# Mutating a nanobody against a tetratricopeptide repeat protein

The target is a tetratricopeptide repeat protein from a Gammaproteobacteria bacterium, possibly just one domain of it. Its binding site is mostly helical, with hydrophobic side chains set among charged ones.

Target sequence: MDMLQSLLKLYDEGQDNVLLRFSLGNEYFKRERYDEAEHHLRAALAHDPEYSAAWKILGRTLADAGRPLEAVAVFERGIEVAEGRGDIQAAKEMRVFLKRARKAVEGGGAG

Starting nanobody (VHH): DVQLVESGGGLVQPGGSLRLSCAASESISSIFSLAWYRQGPGEQRELVAVIIIGDSTGYADSVKGRFTISRDNAKNMVYLLMSNLRPEDTAVYYCNRVHREPWGQGTQVTVSS

Residues are numbered sequentially along each chain, without an antibody numbering scheme. All structures and binding effects here are computed, not measured, and may be mistaken.

Initially, the binder's Phe32 in CDR1 and Ile52 in CDR2 flank the target's Trp55, while binder Leu47 and Val50 cover target Leu69. Mutations are always in the binder. Each mutant is compared with the baseline, the best design so far.

## G54Y

Q: Is G54Y expected to keep, gain or lose binding?

A: It is likely to lose a great deal. The binder's Gly54, in CDR2, only grazes the target's Arg77. Tyrosine adds a large ring and restricts the backbone, but the mutant cannot be placed reliably on the target, so no contacts explain the loss. The starting design remains the baseline.

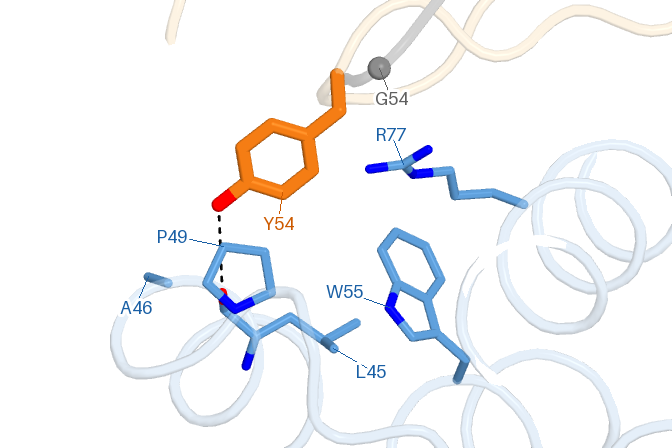
G54Y near target Pro49, Trp55 and Arg77, with the old side chain gray, the new one orange and target residues blue. Each close-up shows one of several predicted models, with close polar atoms joined by dashes; some don't hold up in repeat predictions, and the text doesn't count them.

## F32Q, G54E and S56F

Q: Is the F32Q, G54E, S56F mutant a gain, a loss or neutral?

A: A large predicted loss, with no dependable bound structure. The binder's Phe32 lies against target Arg42, Trp55 and Leu58, a largely hydrophobic patch that polar glutamine probably suits less well. Binder Gly54, near target Arg77, also gains a charge, and Ser56, against target Ala73 and Arg77, becomes much bulkier. The effects cannot be separated, and none of the mutations is kept.

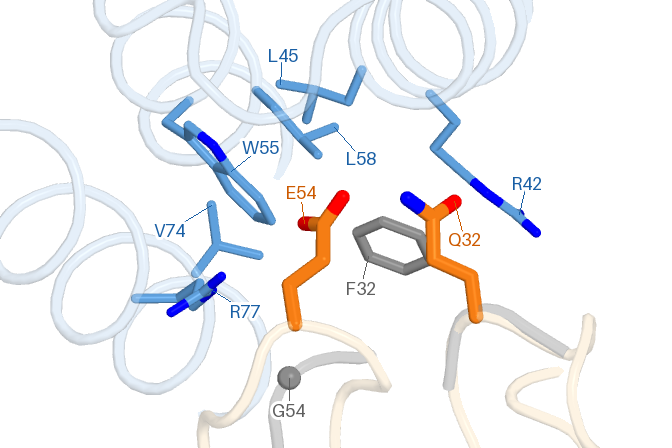
F32Q and G54E overlaid on the baseline pose, near target Arg42, Trp55, Leu58 and Arg77.

## S56R

Q: Is S56R expected to increase affinity?

A: No, a steep decrease is expected. The binder's small Ser56, in CDR2, sits against target Ala73 and Arg77. Arginine may be too long for that space and would bring positive charge close to Arg77, though the mutant's placement is too uncertain to confirm this. Serine stays.

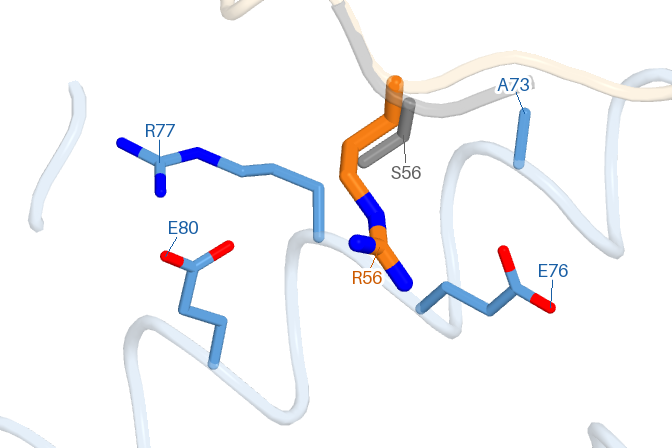
S56R near target Ala73, Glu76, Arg77 and Glu80.

## Y59H and V98T

Q: What is the verdict on Y59H with V98T?

A: Strongly beneficial, by prediction. In CDR3, the binder's Val98 only brushes target Arg67 and Glu70, whereas Thr98 rests against Glu70 and hydrogen-bonds to it. Threonine keeps valine's branched shape while offering a hydroxyl to the acidic residue, a plausible source of the gain.

In CDR2, His59 touches target Leu69 and Val105 as lightly as tyrosine does. A like-charge approach between binder Lys64 and target Arg102 also disappears. This mutant cannot divide the credit, and both mutations enter the baseline.

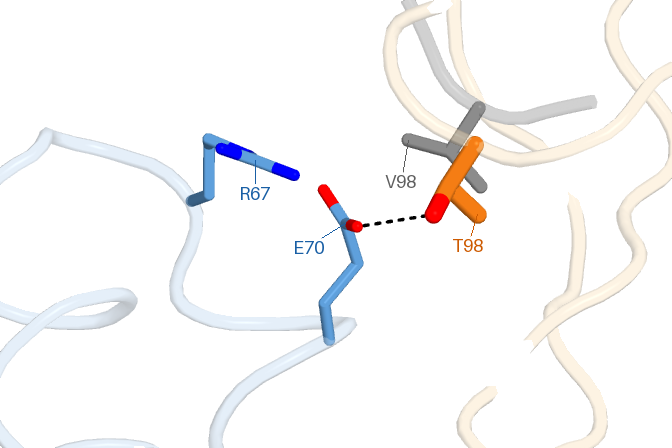
V98T beside target Arg67 and Glu70.

## S33P and S56T

Q: Should S33P with S56T keep, gain or lose binding?

A: The pair is likely to lose heavily, and no convincing complex emerges. The binder's Ser56 now hydrogen-bonds to the backbone of target Arg77 while touching Ala73; threonine's extra methyl might crowd that fit. Binder Ser33 has only slight contact with target Arg42, but proline could distort CDR1 next to Phe32. Either may be responsible, and both are dropped.

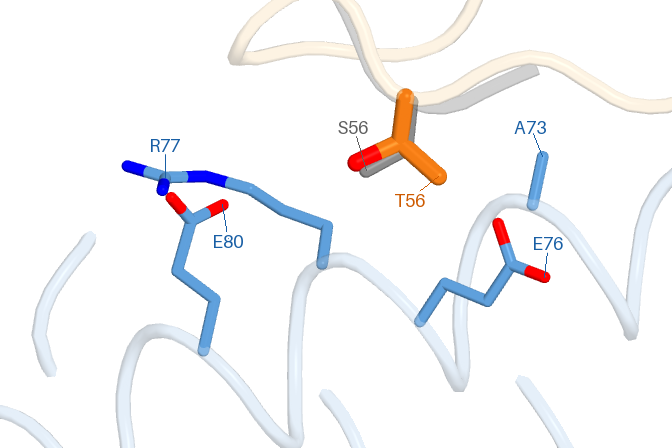
S56T overlaid on the baseline pose, near target Ala73, Glu76 and Arg77.

## I52P and T57F

Q: How should I52P with T57F be labelled: gain, loss or neutral?

A: A major loss in the prediction, which finds no trustworthy pose. The binder's Ile52 nestles among target Trp55, Ala73, Val74 and Arg77. Proline would shorten its hydrophobic reach and could bend CDR2. Neighbouring Thr57, which skims target Val72, Ala73 and Glu76, gains a ring at the same time, so the cause is unresolved. The baseline stands.

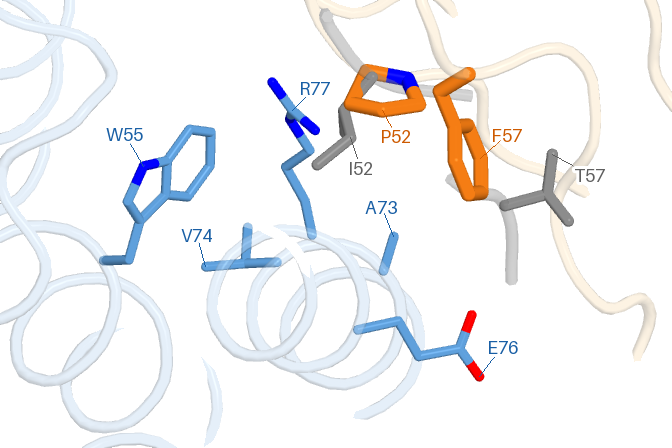
I52P and T57F overlaid on the baseline pose, near target Trp55, Ala73, Val74, Glu76 and Arg77.

## G58A

Q: Is G58A expected to raise affinity for the target?

A: Yes, an increase is expected. The binder's Gly58, in CDR2, makes only faint contact with target Leu69 and Ala73. Alanine settles against both and also reaches Val72. Its methyl group appears to fill a small hydrophobic gap without adding any polar group that needs a partner. G58A joins the baseline.

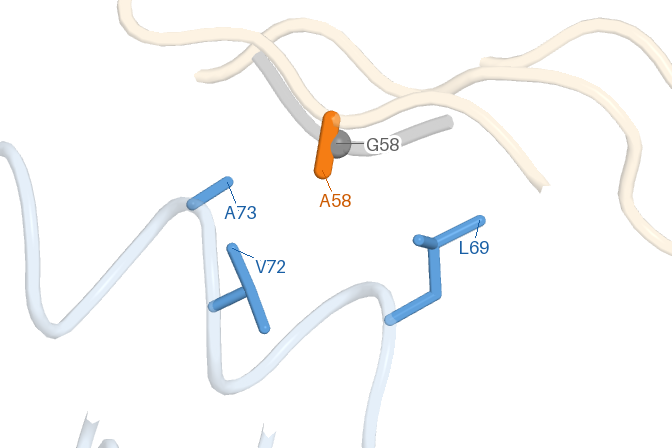
G58A beside target Leu69, Val72 and Ala73.

## G54Y again

Q: And the verdict on G54Y in the current baseline?

A: Neutral, as modelled. Where binder Gly54 hardly reaches target Arg77, tyrosine lies against Arg77 and Pro49. In exchange, binder Phe32 loses contact with target Val74, and Ile52 with Arg77. Binder Ser56 shifts its hydrogen bond from the target backbone at Arg77 to that at Ala73.

These changes may cancel, and the mutation is not kept. The contrast with the earlier G54Y mutant suggests that its effect depends on the rest of the binder.

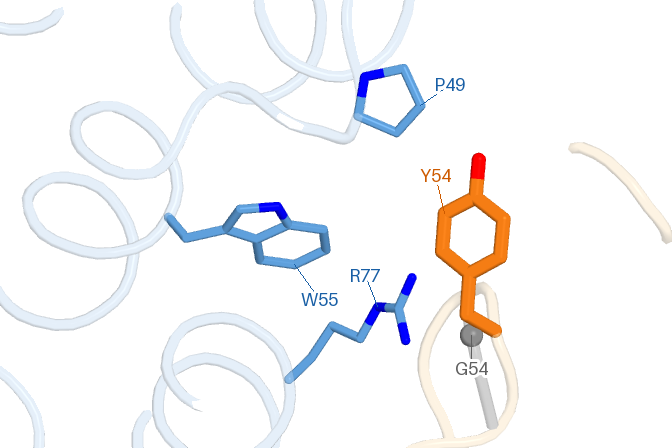
G54Y beside target Pro49, Trp55 and Arg77.

## S56G, T57Q and A58D

Q: Is the S56G, T57Q, A58D mutant likely to keep, gain or lose binding?

A: It is likely to lose much of it, and its position on the target is uncertain. Glycine removes the binder's Ser56 hydroxyl, the probable partner of the target's Arg77 backbone. Aspartate puts a charge where Ala58 meets nonpolar target Leu69, Val72 and Ala73, and glutamine lengthens the lightly engaged position 57. Any of these could contribute, and none is retained.

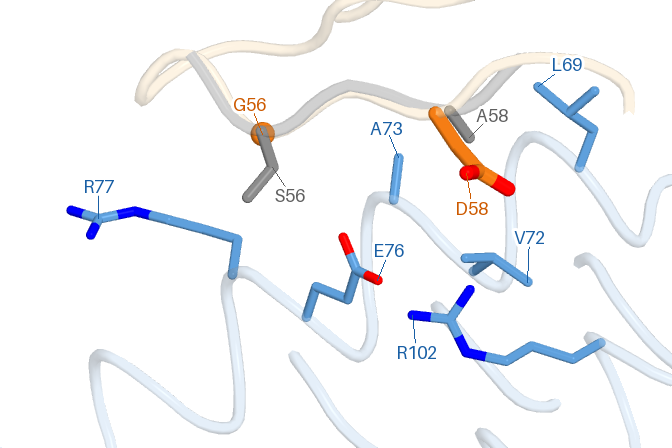
A58D and S56G near target Leu69, Val72, Ala73 and Arg77.

## I53F, A58S and T98G

Q: Gain, loss or neutral for I53F, A58S and T98G together?

A: A large computed loss, without a credible binding mode. Glycine strips away the binder's Thr98 side chain, which engages target Glu70, and serine makes position 58 polar beside target Leu69, Val72 and Ala73. Both alter positions tied to earlier gains. Binder Ile53 only skirts target Trp55 and Arg77, but phenylalanine there cannot be cleared of blame. The baseline is unchanged.

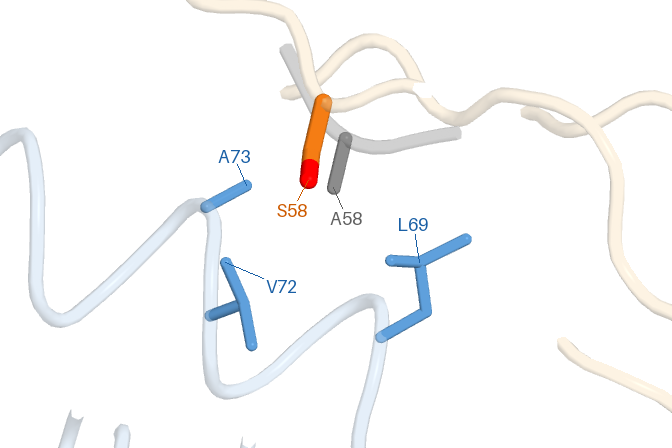
A58S beside target Leu69, Val72 and Ala73.

## F32R, I52A and G54E

Q: Are F32R, I52A and G54E together expected to increase affinity?

A: No, a sharp decrease is expected, and the complex cannot be modelled with confidence. The binder's Phe32 covers target Arg42, Leu45, Trp55, Leu58 and Val74; arginine would bring charge to that hydrophobic surface, next to another arginine. Alanine trims Ile52 where it meets the same Trp55 and Val74. Disruption of this patch is a reasonable guess, with the part played by Glu54 unknown. All are discarded.

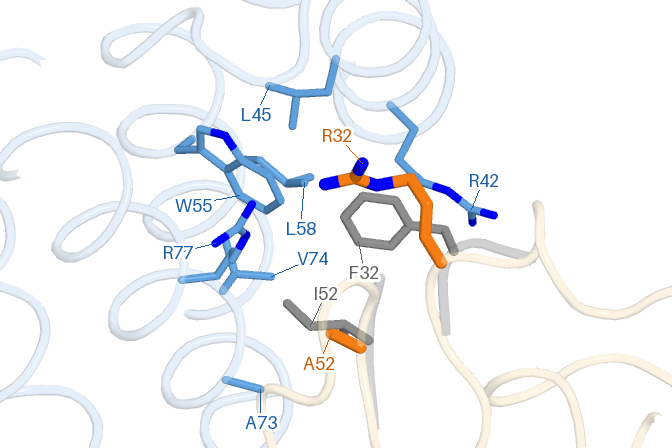
F32R and I52A overlaid on the baseline pose, near target Arg42, Leu45, Trp55, Leu58, Ala73 and Val74.

## T57D

Q: What verdict does T57D receive?

A: Highly detrimental, according to the prediction, with no reliable docked structure. The binder's Thr57 has only glancing contact with target Ala73 and Glu76, which does little to explain so large an effect. Aspartate might repel Glu76, or threonine might help hold CDR2 in shape. Threonine stays.

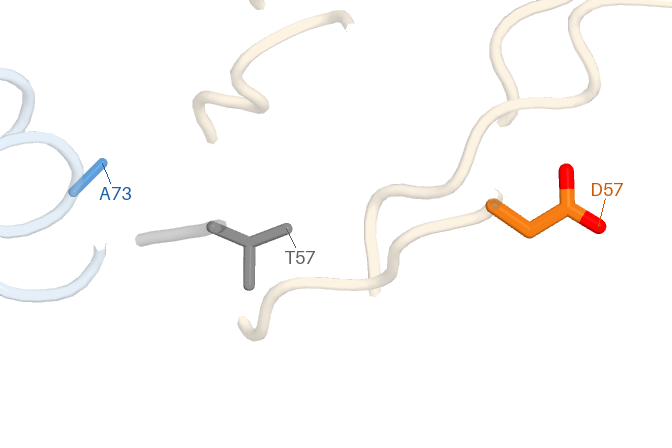
T57D overlaid on the baseline pose, near target Ala73.

## F32D and T57F

Q: Would F32D with T57F be expected to keep, gain or lose binding?

A: A severe loss is likely, and the mutant finds no well-defined pose. Aspartate at binder position 32 could in principle pair with target Arg42, but it gives up the ring covering target Leu45, Trp55, Leu58 and Val74. Replacing binder Thr57, near target Ala73 and Glu76, may also hurt. Neither mutation is carried forward.

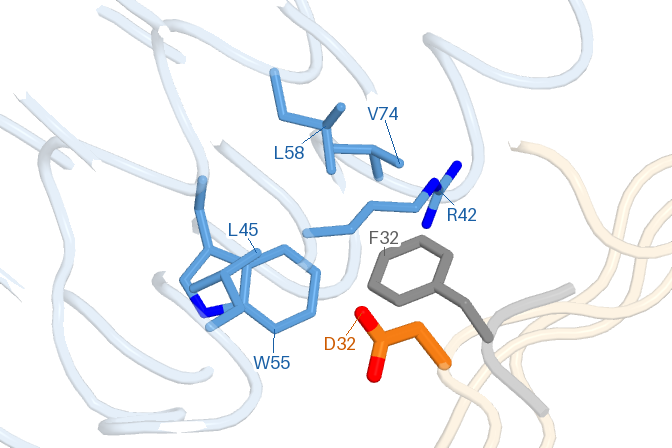
F32D near target Arg42, Leu45, Trp55, Leu58 and Val74.

## F32V, I52V and T57L

Q: Does the F32V, I52V, T57L mutant count as gain, loss or neutral?

A: A large predicted loss. The binder's Val32 still touches target Arg42, Leu45 and Trp55 but falls short of Leu58 and Val74. Val52 keeps isoleucine's partners, and Leu57 remains marginal.

Elsewhere, binder Val50 loses target Leu69 and Glu70, and binder Ala58 loses target Val72. A new hydrogen bond from binder Ser33 to target Arg42 apparently does not compensate. The interface seems to loosen, suggesting that size matters as well as hydrophobicity. The baseline holds.

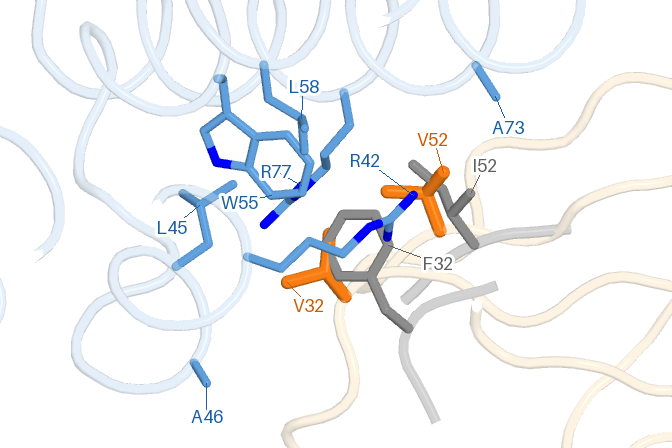
F32V and I52V near target Arg42, Leu45, Trp55, Leu58, Ala73 and Arg77.

## I53D and T57I

Q: Is higher affinity expected from I53D with T57I?

A: No, much lower affinity is expected, with no secure placement on the target. Both CDR2 residues are peripheral: binder Ile53 brushes target Trp55 and Arg77, and Thr57 brushes target Ala73 and Glu76. The contacts leave the loss unexplained, although a new charge and a lost hydroxyl could unsettle the loop. Both are set aside.

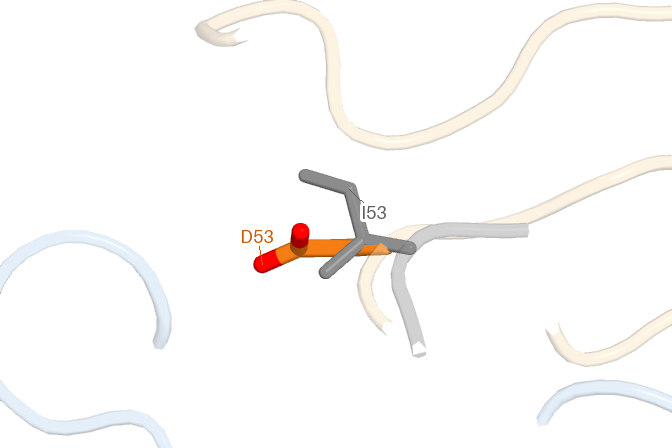
I53D, with no target residue close enough to be drawn.

## H59Y

Q: The verdict on H59Y?

A: Predicted to be neutral. The binder's His59 lightly touches target Leu69, and restoring tyrosine adds only a faint contact with target Val105. Since either ring serves, V98T probably supplies most of the earlier gain from Y59H with V98T. Histidine remains in the baseline.

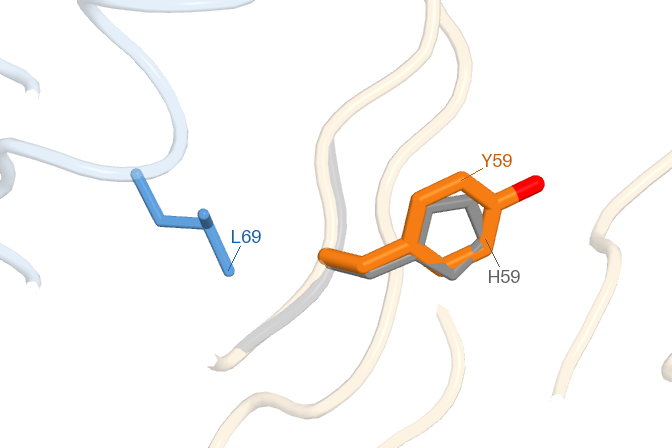
H59Y near target Leu69.

## F32W, G54Y and R100Y

Q: Is the F32W, G54Y, R100Y mutant expected to keep, gain or lose binding?

A: It is likely to gain. The binder's Trp32 lies against target Arg42, Leu45, Trp55 and Leu58, though it lacks phenylalanine's contact with Val74. Tyr54 replaces glycine's slight touch on target Arg77 with contacts to Pro49, Trp55 and Arg77. Binder Ile52 and Ser56 let go of Arg77, and Ser56 hydrogen-bonds to the target's Ala73 backbone instead. At CDR3 position 100, neither arginine nor tyrosine touches the target consistently.

Broader aromatic cover around target Trp55 may explain the gain. G54Y alone is neutral on this baseline, so F32W, R100Y or the combination seems to matter. All three enter the baseline.

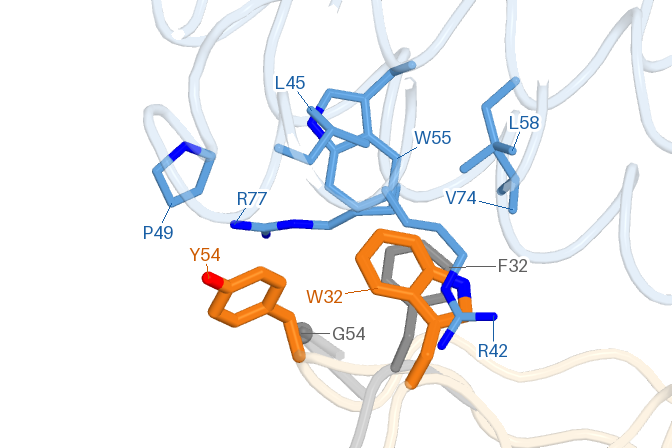
F32W and G54Y near target Arg42, Leu45, Pro49, Trp55, Leu58 and Arg77.

## H99S

Q: Is H99S best labelled gain, loss or neutral?

A: A predicted loss. In CDR3, the binder's His99 hydrogen-bonds to target Asp35 and leans against target Arg67. Serine forms a hydrogen bond to Arg67 but gives up both original interactions, probably because it is too short to span the two residues. Histidine is retained.

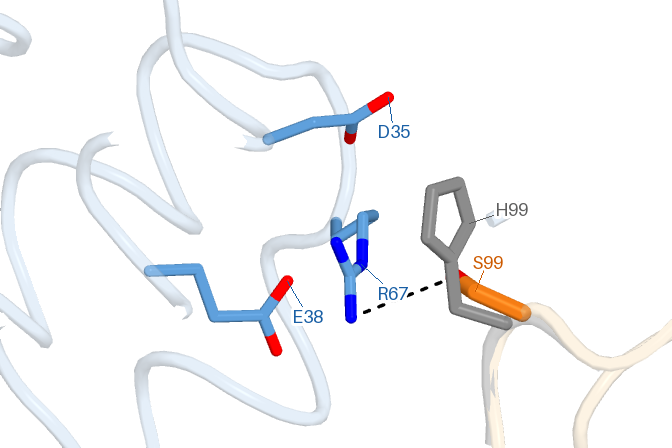
H99S near target Asp35, Glu38 and Arg67.

## W32I and H59I

Q: Should W32I with H59I increase affinity?

A: No, a large decrease is expected, and no pose is well supported. Isoleucine is hydrophobic but lacks the broad face that binder Trp32 presents to target Arg42, Leu45, Trp55 and Leu58. Binder His59 only skims target Leu69, making position 32 the likelier cause, though the mutations are not tested apart. Neither is kept.

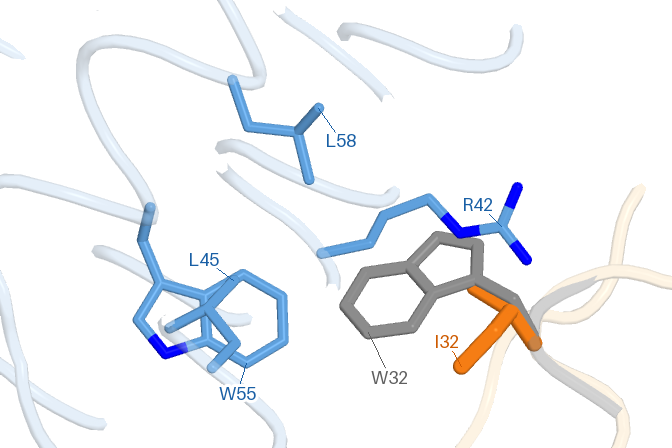
W32I overlaid on the baseline pose, near target Arg42, Leu45, Trp55 and Leu58.

## The resulting design

The best design carries F32W, G54Y, G58A, Y59H, V98T and R100Y. It is predicted to bind far better than the starting nanobody, with a confidently modelled interface.

Final sequence: DVQLVESGGGLVQPGGSLRLSCAASESISSIWSLAWYRQGPGEQRELVAVIIIYDSTAHADSVKGRFTISRDNAKNMVYLLMSNLRPEDTAVYYCNRTHYEPWGQGTQVTVSS

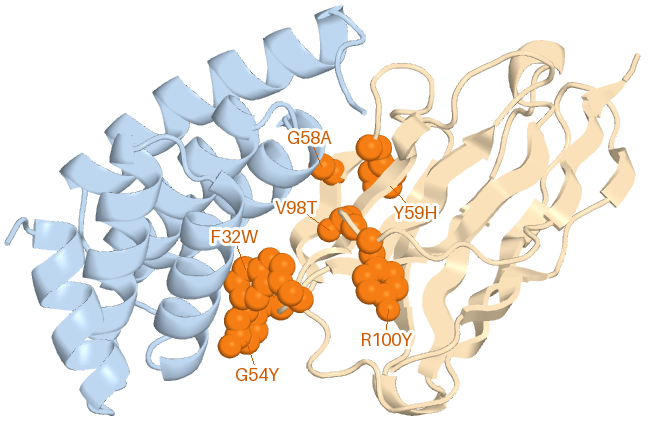
The whole final complex, with the target pale blue, the binder pale orange and side chains that differ from the start shown as orange spheres.

## What this target wants

The predictions favor a large aromatic residue at binder position 32, over target Arg42, Leu45, Trp55 and Leu58. Every mutant with a nonaromatic residue there fares much worse, although each carries other mutations too. Tyr54 can extend this cover to target Pro49 and Arg77, but shows no benefit alone.

Along the target's Leu69 to Val74 stretch, they favor hydrophobic binder residues: Leu47, Val50, Ile52 and a compact Ala58. The preferred polar partners are binder Ser56 for the target backbone, Thr98 for Glu70, and His99 for Asp35 and Arg67. Position 59 accepts histidine or tyrosine.

The predictions argue against shrinking or charging the hydrophobic contacts, enlarging Ser56, shortening His99, or replacing Thr57 despite its slight contact. Binder Asp61 and Lys64 lie near like charges in the final model, target Glu106 and Arg102 respectively, and whether changing them would help is untested.